Biochemist: The target is a gene transfer agent family protein from Alphaproteobacteria.

Target sequence: MQPEAPSHRQFFGDRERAFSLPPELIVELERITGAGIGGLCRRLFSGDFHHREIIETIRLGLIGGGENPEPAAALIAAYAANRPLAETYPLAVAILETAWFGQSQEQANG

Starting minibinder: MIERAMRFGLRMFRAYMAEDPNDPVLDEIQRMLEELLERYGEEFPEAEERILEAFEELRRRRQ

Predicted complex (target, then binder):
């Protein structure tokens, strides 16, 4: 069997999309945000997060899920940057939870 | 948002506890969760109950 990096699947923009943070993208997220992945998660649940932390988590999740960087940036601009935090925050959390705990089996068709 | 944050914090607390119950980060996370409970615990009693159960479990694991 060929296990893949865990991914979160959710309707985003115009269709269902995969979001995944393999190790190299976790490192990139840490570089961009200036926080270790554990600290980033703590900032998210404590409510002391920056908008950039939400947005970059989603963008890198799209790239790890298979999008090329330019289309991923376009998707962020079109469907995340201007949406209410009530929508983007749970998505960012779901991506990080999946990277931490693995939830890919749910979306694999049960 | 607040209930989602409480659930996320609880999952992180349990993840650190499962890896190393003596990790000092758990004390920091517990303080953060306690602030959420003080402000919002009555509003979300199921989340509060789960968080308090996790604190008791940590105490048991640390002996």
């Amino acid at each position: 069997m060929q296990p893949e990096a865990p991914s979160h699947r959710q309707f985003f923009g115009d269709r269902e999309r995969a979001f995944s943070l393999p190790p190299e993208l976790i490192v990139e997220l840490e570089r961009i945000t200036g926080a270790g992945i554990g600290g980033l998660c703590r900032r998210l649940f404590s409510g002391d997060f920056h908008h950039r932390e939400i947005i970059e988590t989603i963008r890198l999740g799209l790239i790890g899920g298979g999008e090329n960087p330019e289309p991923a940036a376009a998707l962020i601009a079109a469907y995340a940057a201007n949406r209410p935090l009530a929508e983007t925050y749970p998505l960012a959390v779901a991506i990080l939870e999946t990277a931490w705990f693995g939830q890919s089996q749910e979306q694999a068709n049960g | 948002m607040i209930e989602r944050a409480m659930r996320f914090g609880l999952r992180m607390f349990r993840a650190y506890m499962a890896e190393d119950p003596n990790d000092p980060v758990l004390d920091e996370i517990q303080r953060m969760l306690e602030e959420l409970l003080e402000r919002y615990g009555e509003e979300f009693p199921e989340a509060e109950e789960r968080i308090l159960e996790a604190f008791e479990e940590l105490r048991r694991r640390r002996q």

Structural biologist: Every structure and every effect of a sequence change here is inferred from computational prediction, not measured.

Biochemist: The first candidate is A5G, in the binder's first helix. What does the alanine touch?

Structural biologist: That is unclear, since the starting design has no reliable placement on the target. The candidate ranks better and becomes the baseline. G5 just grazes the target's F45 and Y89, so losing the methyl group may let the helix settle closer to those rings.

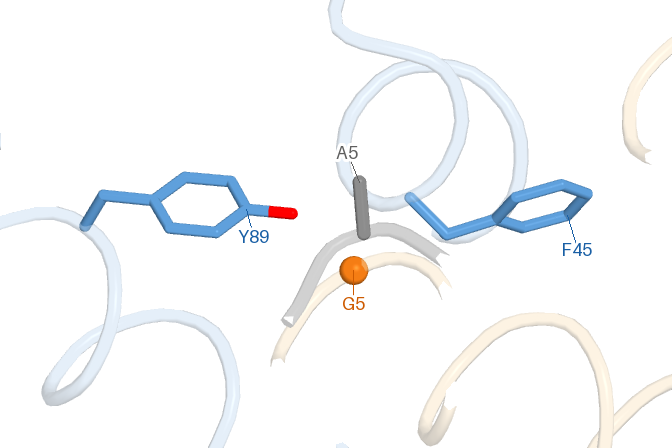
A5G near target F45 and Y89, with the old side chain gray, the new one orange and target residues blue. Here and below, any dashes link polar atoms that lie close in one sampled model; the text goes by what most predictions agree on, which may be fewer bonds.

Biochemist: What about Y16W with I29Y?

Structural biologist: Y16, in helix 1, rests on target W100, and I29, in helix 2, on target R42 and F45. The ranking is about the same, so the baseline stays. Both new rings keep those partners, and binder M12 now meets W100. There seems to be room for the bulk, but no net benefit.

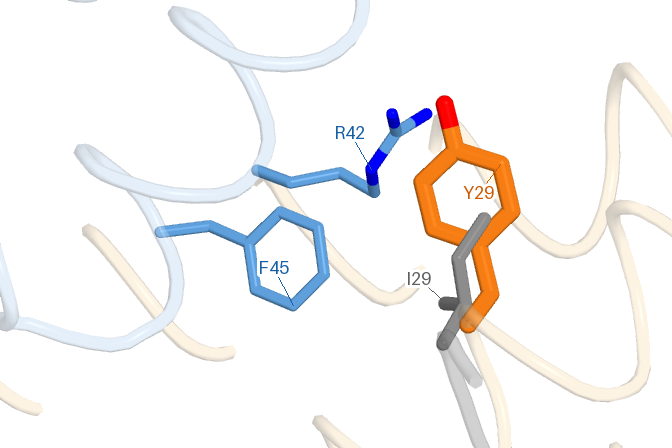
I29Y beside target R42 and F45.

Biochemist: And R4M, in helix 1?

Structural biologist: R4 lies against target Y89 and V93 and forms a salt bridge with E97. This candidate ranks worse and cannot be placed with confidence. Methionine keeps a long side chain without the charge to pair with E97, which may matter in this baseline.

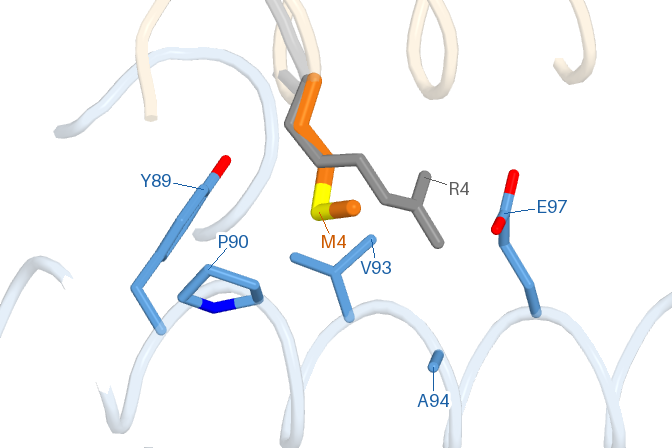
R4M with target Y89, V93 and E97.

Biochemist: How do F8Y and R11F fare together?

Structural biologist: Both are in helix 1. F8 nestles against target C41, F45, V93 and E97, while R11 bridges to E97 and touches F101. The pair ranks far worse, leaving the binding mode uncertain. A hydroxyl may be unwelcome in that largely nonpolar site, and phenylalanine cannot form a salt bridge; either could be responsible.

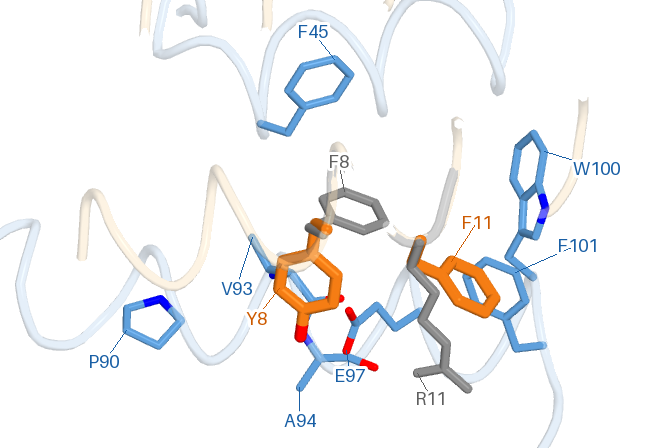
F8Y and R11F, overlaid on the baseline, with target F45, V93, E97 and F101.

Biochemist: Suppose the same positions become F8M and R11V.

Structural biologist: That replaces the ring beside target F45 and the charge beside E97 with nonaromatic, hydrophobic side chains. Far worse is how it ranks, with no dependable placement. Flexible methionine may fill the site less well than a flat ring, and valine is both uncharged and poorly suited to helices.

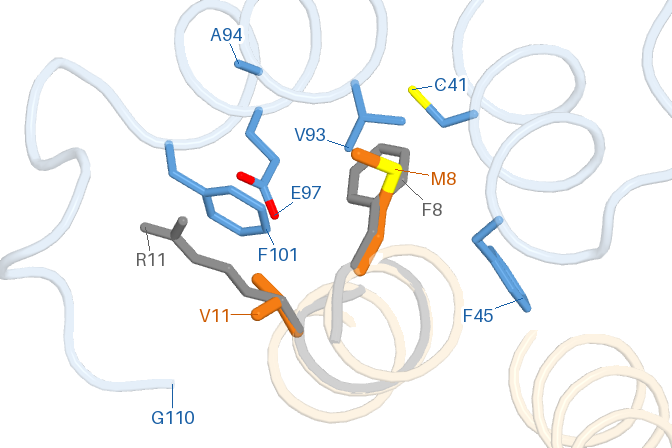
F8M and R11V, overlaid on the baseline, with target C41, F45, V93 and E97.

Biochemist: What happens with F8L and L33I?

Structural biologist: F8 and helix 2's L33 both contact target F45. The candidate ranks far worse, and its position is unresolved. R11 is intact here, so keeping its charge is not enough. I suspect the lost ring, although isoleucine's branching near the backbone could also disturb helix 2.

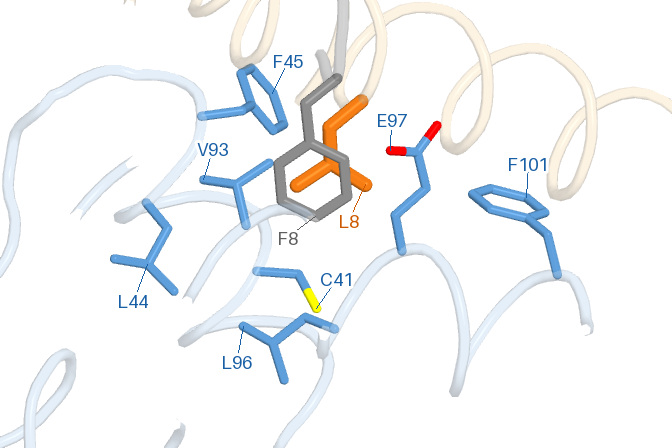
F8L among target C41, F45, V93 and L96.

Biochemist: Next is G5W with R14T, both in helix 1.

Structural biologist: G5 brushes target F45 and Y89, and R14 has no consistent target partner. This ranks far worse, without a trustworthy arrangement. Tryptophan probably needs more room than the glycine site offers, though threonine may also weaken the helix.

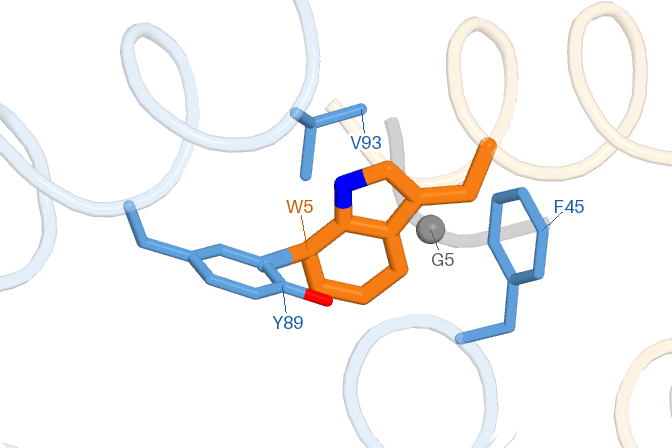
G5W beside target F45, Y89 and V93.

Biochemist: What does M32E do alone?

Structural biologist: M32, in helix 2, leans on target R42 and F45. The ranking hardly moves, and the baseline stands. Glutamate retains both contacts and adds a salt bridge to R42, which binder E28 also now touches. The charge pairing may simply offset the loss of methionine's hydrophobic surface.

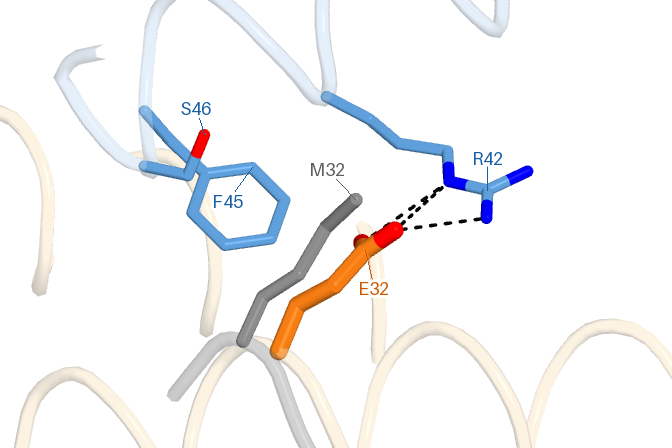
M32E with target R42, F45 and S46.

Biochemist: And G5F alone?

Structural biologist: With glycine, the helix passes lightly by target F45 and Y89. Phenylalanine ranks far worse, and the prediction settles on no clear complex. Since glycine outranks alanine and both aromatic candidates fall behind, this position apparently needs to stay tiny.

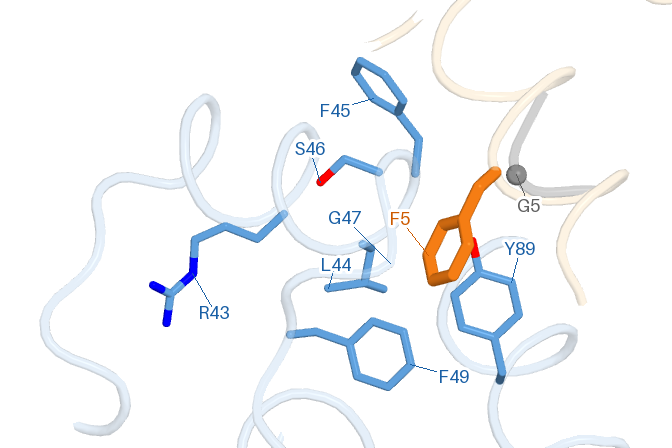
G5F, overlaid on the baseline, near target F45, F49 and Y89.

Biochemist: How about L36E with R50K?

Structural biologist: L36, in helix 2, covers part of target F45, while R50, in helix 3, makes no lasting target contact. They rank worse, with the placement in doubt. R50K is conservative, so the likelier cause is a carboxylate replacing leucine against an aromatic ring.

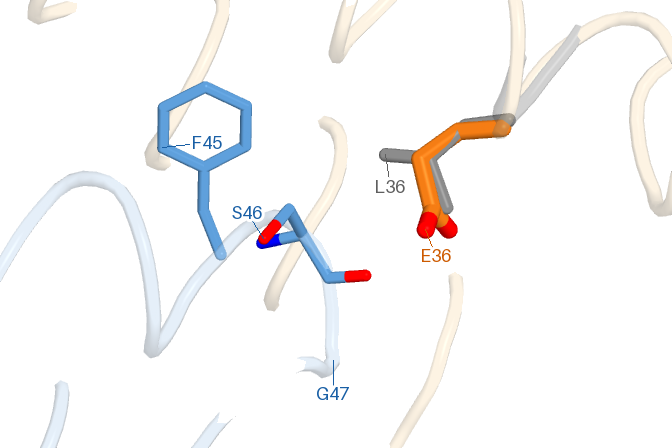
L36E near target F45, S46 and G47.

Biochemist: Then M1S with Y16A?

Structural biologist: M1, at the binder's amino terminus, touches target F49, L85 and Y89, and Y16 meets W100. The result ranks worse and has no convincing fit. Hydrophobic surface disappears from both ends of helix 1, and this candidate cannot tell us which loss matters.

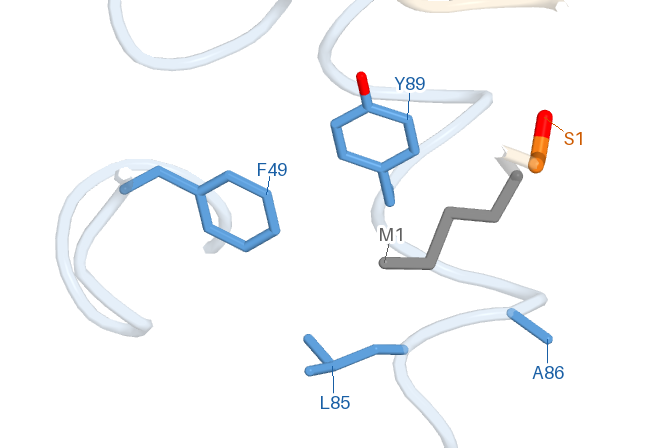
M1S with target F49, L85, A86 and Y89.

Biochemist: What comes of R11G with L36V?

Structural biologist: R11 pairs with target E97 and lies along F101; L36 touches F45. This one ranks worse, its orientation uncertain. Glycine gives up the salt bridge and may loosen the helix, while the shorter valine may not reach F45 as well.

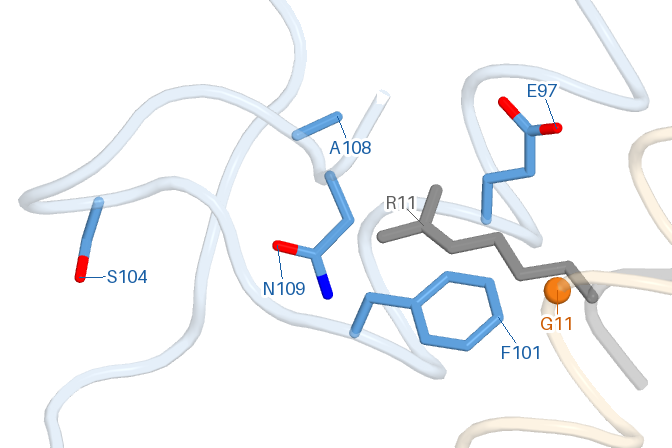
R11G near target E97 and F101.

Biochemist: Consider I2M with M32R.

Structural biologist: I2, early in helix 1, has no regular target contact, and M32 sits against target R42 and F45. The candidate ranks far better and is the new baseline. M2 reaches target Y89. R32 lies along R42, R43, F45 and S46, hydrogen-bonds to S46 and forms a salt bridge with D48 in a target loop. Elsewhere, binder M1 meets A86, R4 meets A94, and R7 pairs with E97. Arginine seems to supply both a hydrocarbon stem for packing and a charged tip for D48, though I2M may share the credit.

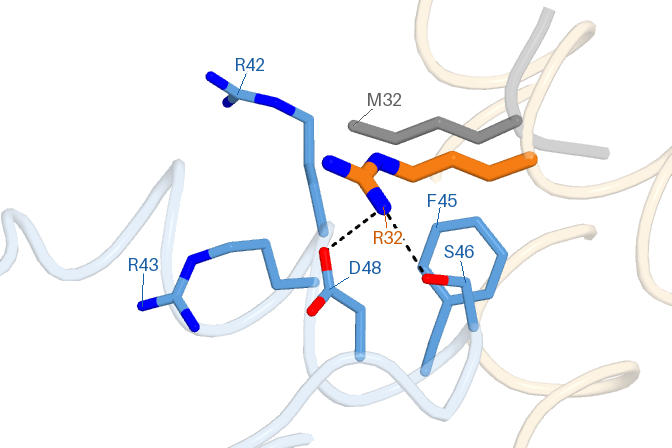
M32R with target R42, R43, F45, S46 and D48.

Biochemist: On that baseline, what about M1S with R4A?

Structural biologist: M1 now contacts target A86 and Y89, while R4 touches V93 and A94 and bridges to E97. The pair ranks better, so both substitutions are carried forward. S1 only skims A86, Y89 and P90, and A4 fits against P90 and V93. Compact, helix-friendly alanine may suit that surface in a way methionine does not, and with R7 pairing with E97, R4's charge may be dispensable. The earlier M1S setback could thus reflect Y16A or the different baseline.

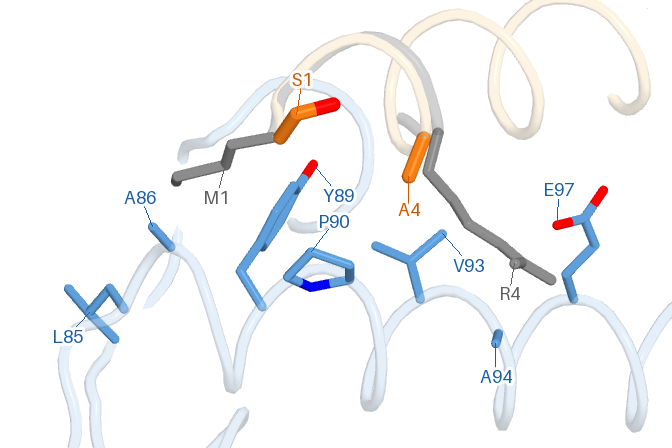
R4A and M1S with target A86, Y89, P90, V93 and E97.

Biochemist: How does R32E with L36Y compare?

Structural biologist: R32 holds the polar links to target S46 and D48, and L36 rests on F45 and S46. The candidate ranks far worse. E32 still touches R42, F45 and S46 and bridges to R42, while Y36 meets F45 and hydrogen-bonds to Y89. These new bonds apparently fail to replace arginine's, though tyrosine's bulk could also cost something.

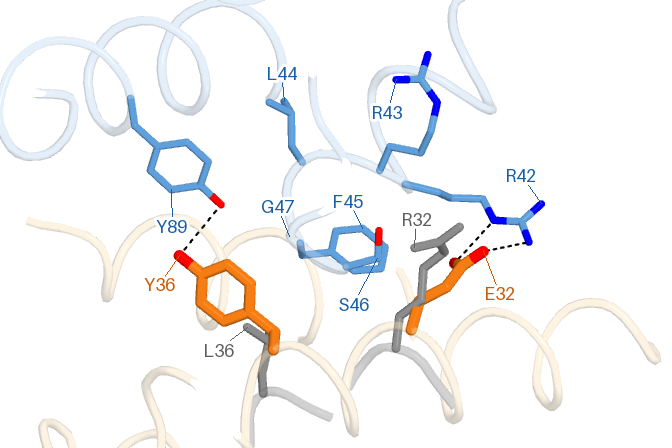
R32E and L36Y with target R42, F45, S46 and Y89.

Biochemist: And R32L with R50Q?

Structural biologist: R32 stretches across target F45 to D48, whereas R50 has no stable target partner. Together they rank far worse. Q50 also stays out of the interface. L32 retains contact with R42, F45 and S46 but loses R43 and both polar links. Binder A4, F8 and I29 also lose touch with V93, W100 and R42, respectively. Hydrophobic contact alone at position 32 seems insufficient to keep the binder seated as before.

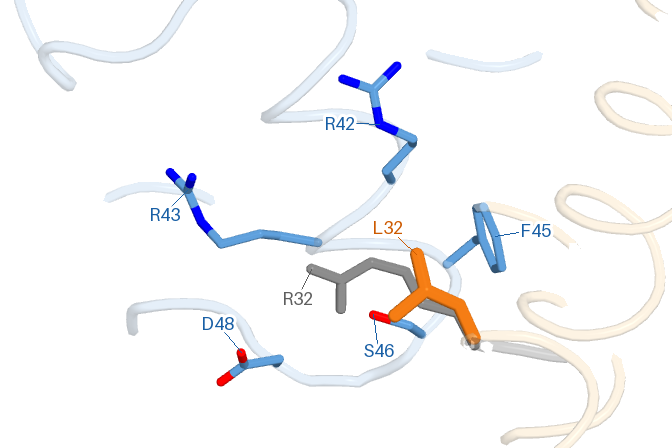
R32L with target R42, F45, S46 and D48.

Biochemist: What of V25Y with E28D, in helix 2?

Structural biologist: Both original residues touch target R42, and E28 forms a salt bridge with it. The substitutions rank far worse, and no arrangement emerges clearly. Tyrosine may crowd R42, or the shorter aspartate may fall short of it.

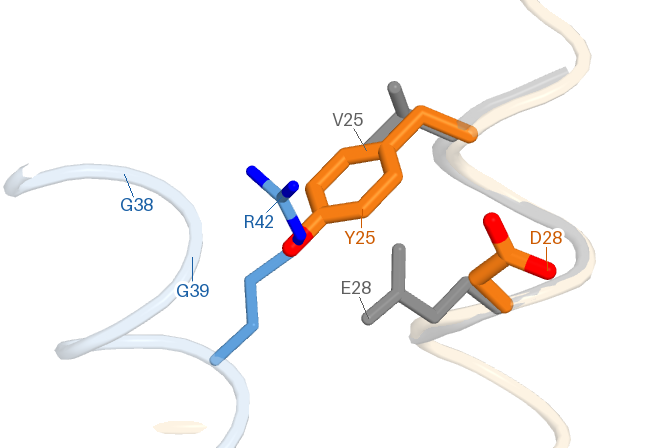
V25Y and E28D, overlaid on the baseline, near target G38, G39 and R42.

Biochemist: How about F8V with R32D?

Structural biologist: F8 is now surrounded by target C41, F45, V93, L96, E97, W100 and F101, and R32 links to S46 and D48. This ranks far worse, with no credible placement. Valine probably leaves a gap, and aspartate puts a negative charge where arginine complements D48.

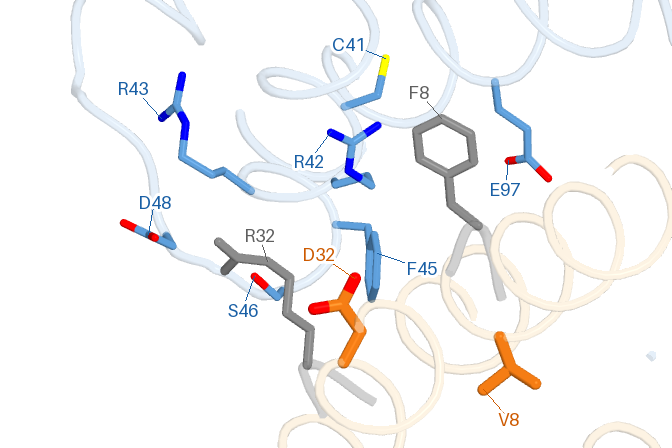
F8V and R32D, overlaid on the baseline, with target C41, F45, S46, D48 and E97.

Biochemist: Which design comes out best overall?

Structural biologist: The one carrying M1S, I2M, R4A, A5G and M32R. It ranks far better than the start and has a confidently predicted interface, though whether it really binds is unknown.

Final sequence: SMEAGMRFGLRMFRAYMAEDPNDPVLDEIQRRLEELLERYGEEFPEAEERILEAFEELRRRRQ

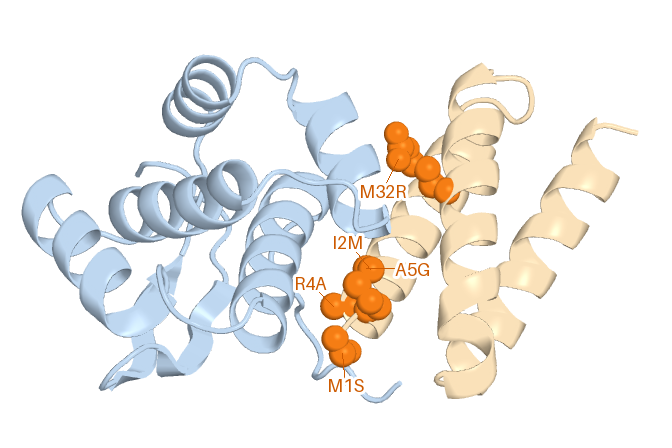
The final complex, with the target pale blue, the binder pale orange and side chains that differ from the start as orange spheres.

Biochemist: So what does this target want from a binder?

Structural biologist: The predictions favor two helices gathered around target F45. Helix 1 places phenylalanine at position 8 in the largely hydrophobic site, with M12, A15 and Y16 covering the patch around target W100 and F101, and R7 and R11 pairing with E97. Its beginning favors glycine at 5 and, in combination, serine at 1, methionine at 2 and alanine at 4, facing the target's Y89, P90 and V93.

On helix 2, the predictions favor hydrophobic I29, L33 and L36 against target F45, V25 and E28 beside R42, and arginine at 32 reaching S46 and D48. They argue against bulk at 5, an acid or leucine replacing R32, and changes to F8, R11 or L36, although the evidence beyond position 5 comes from paired substitutions. Larger rings at 16 and 29 together bring no predicted gain, and neither does a salt bridge from position 32 to R42.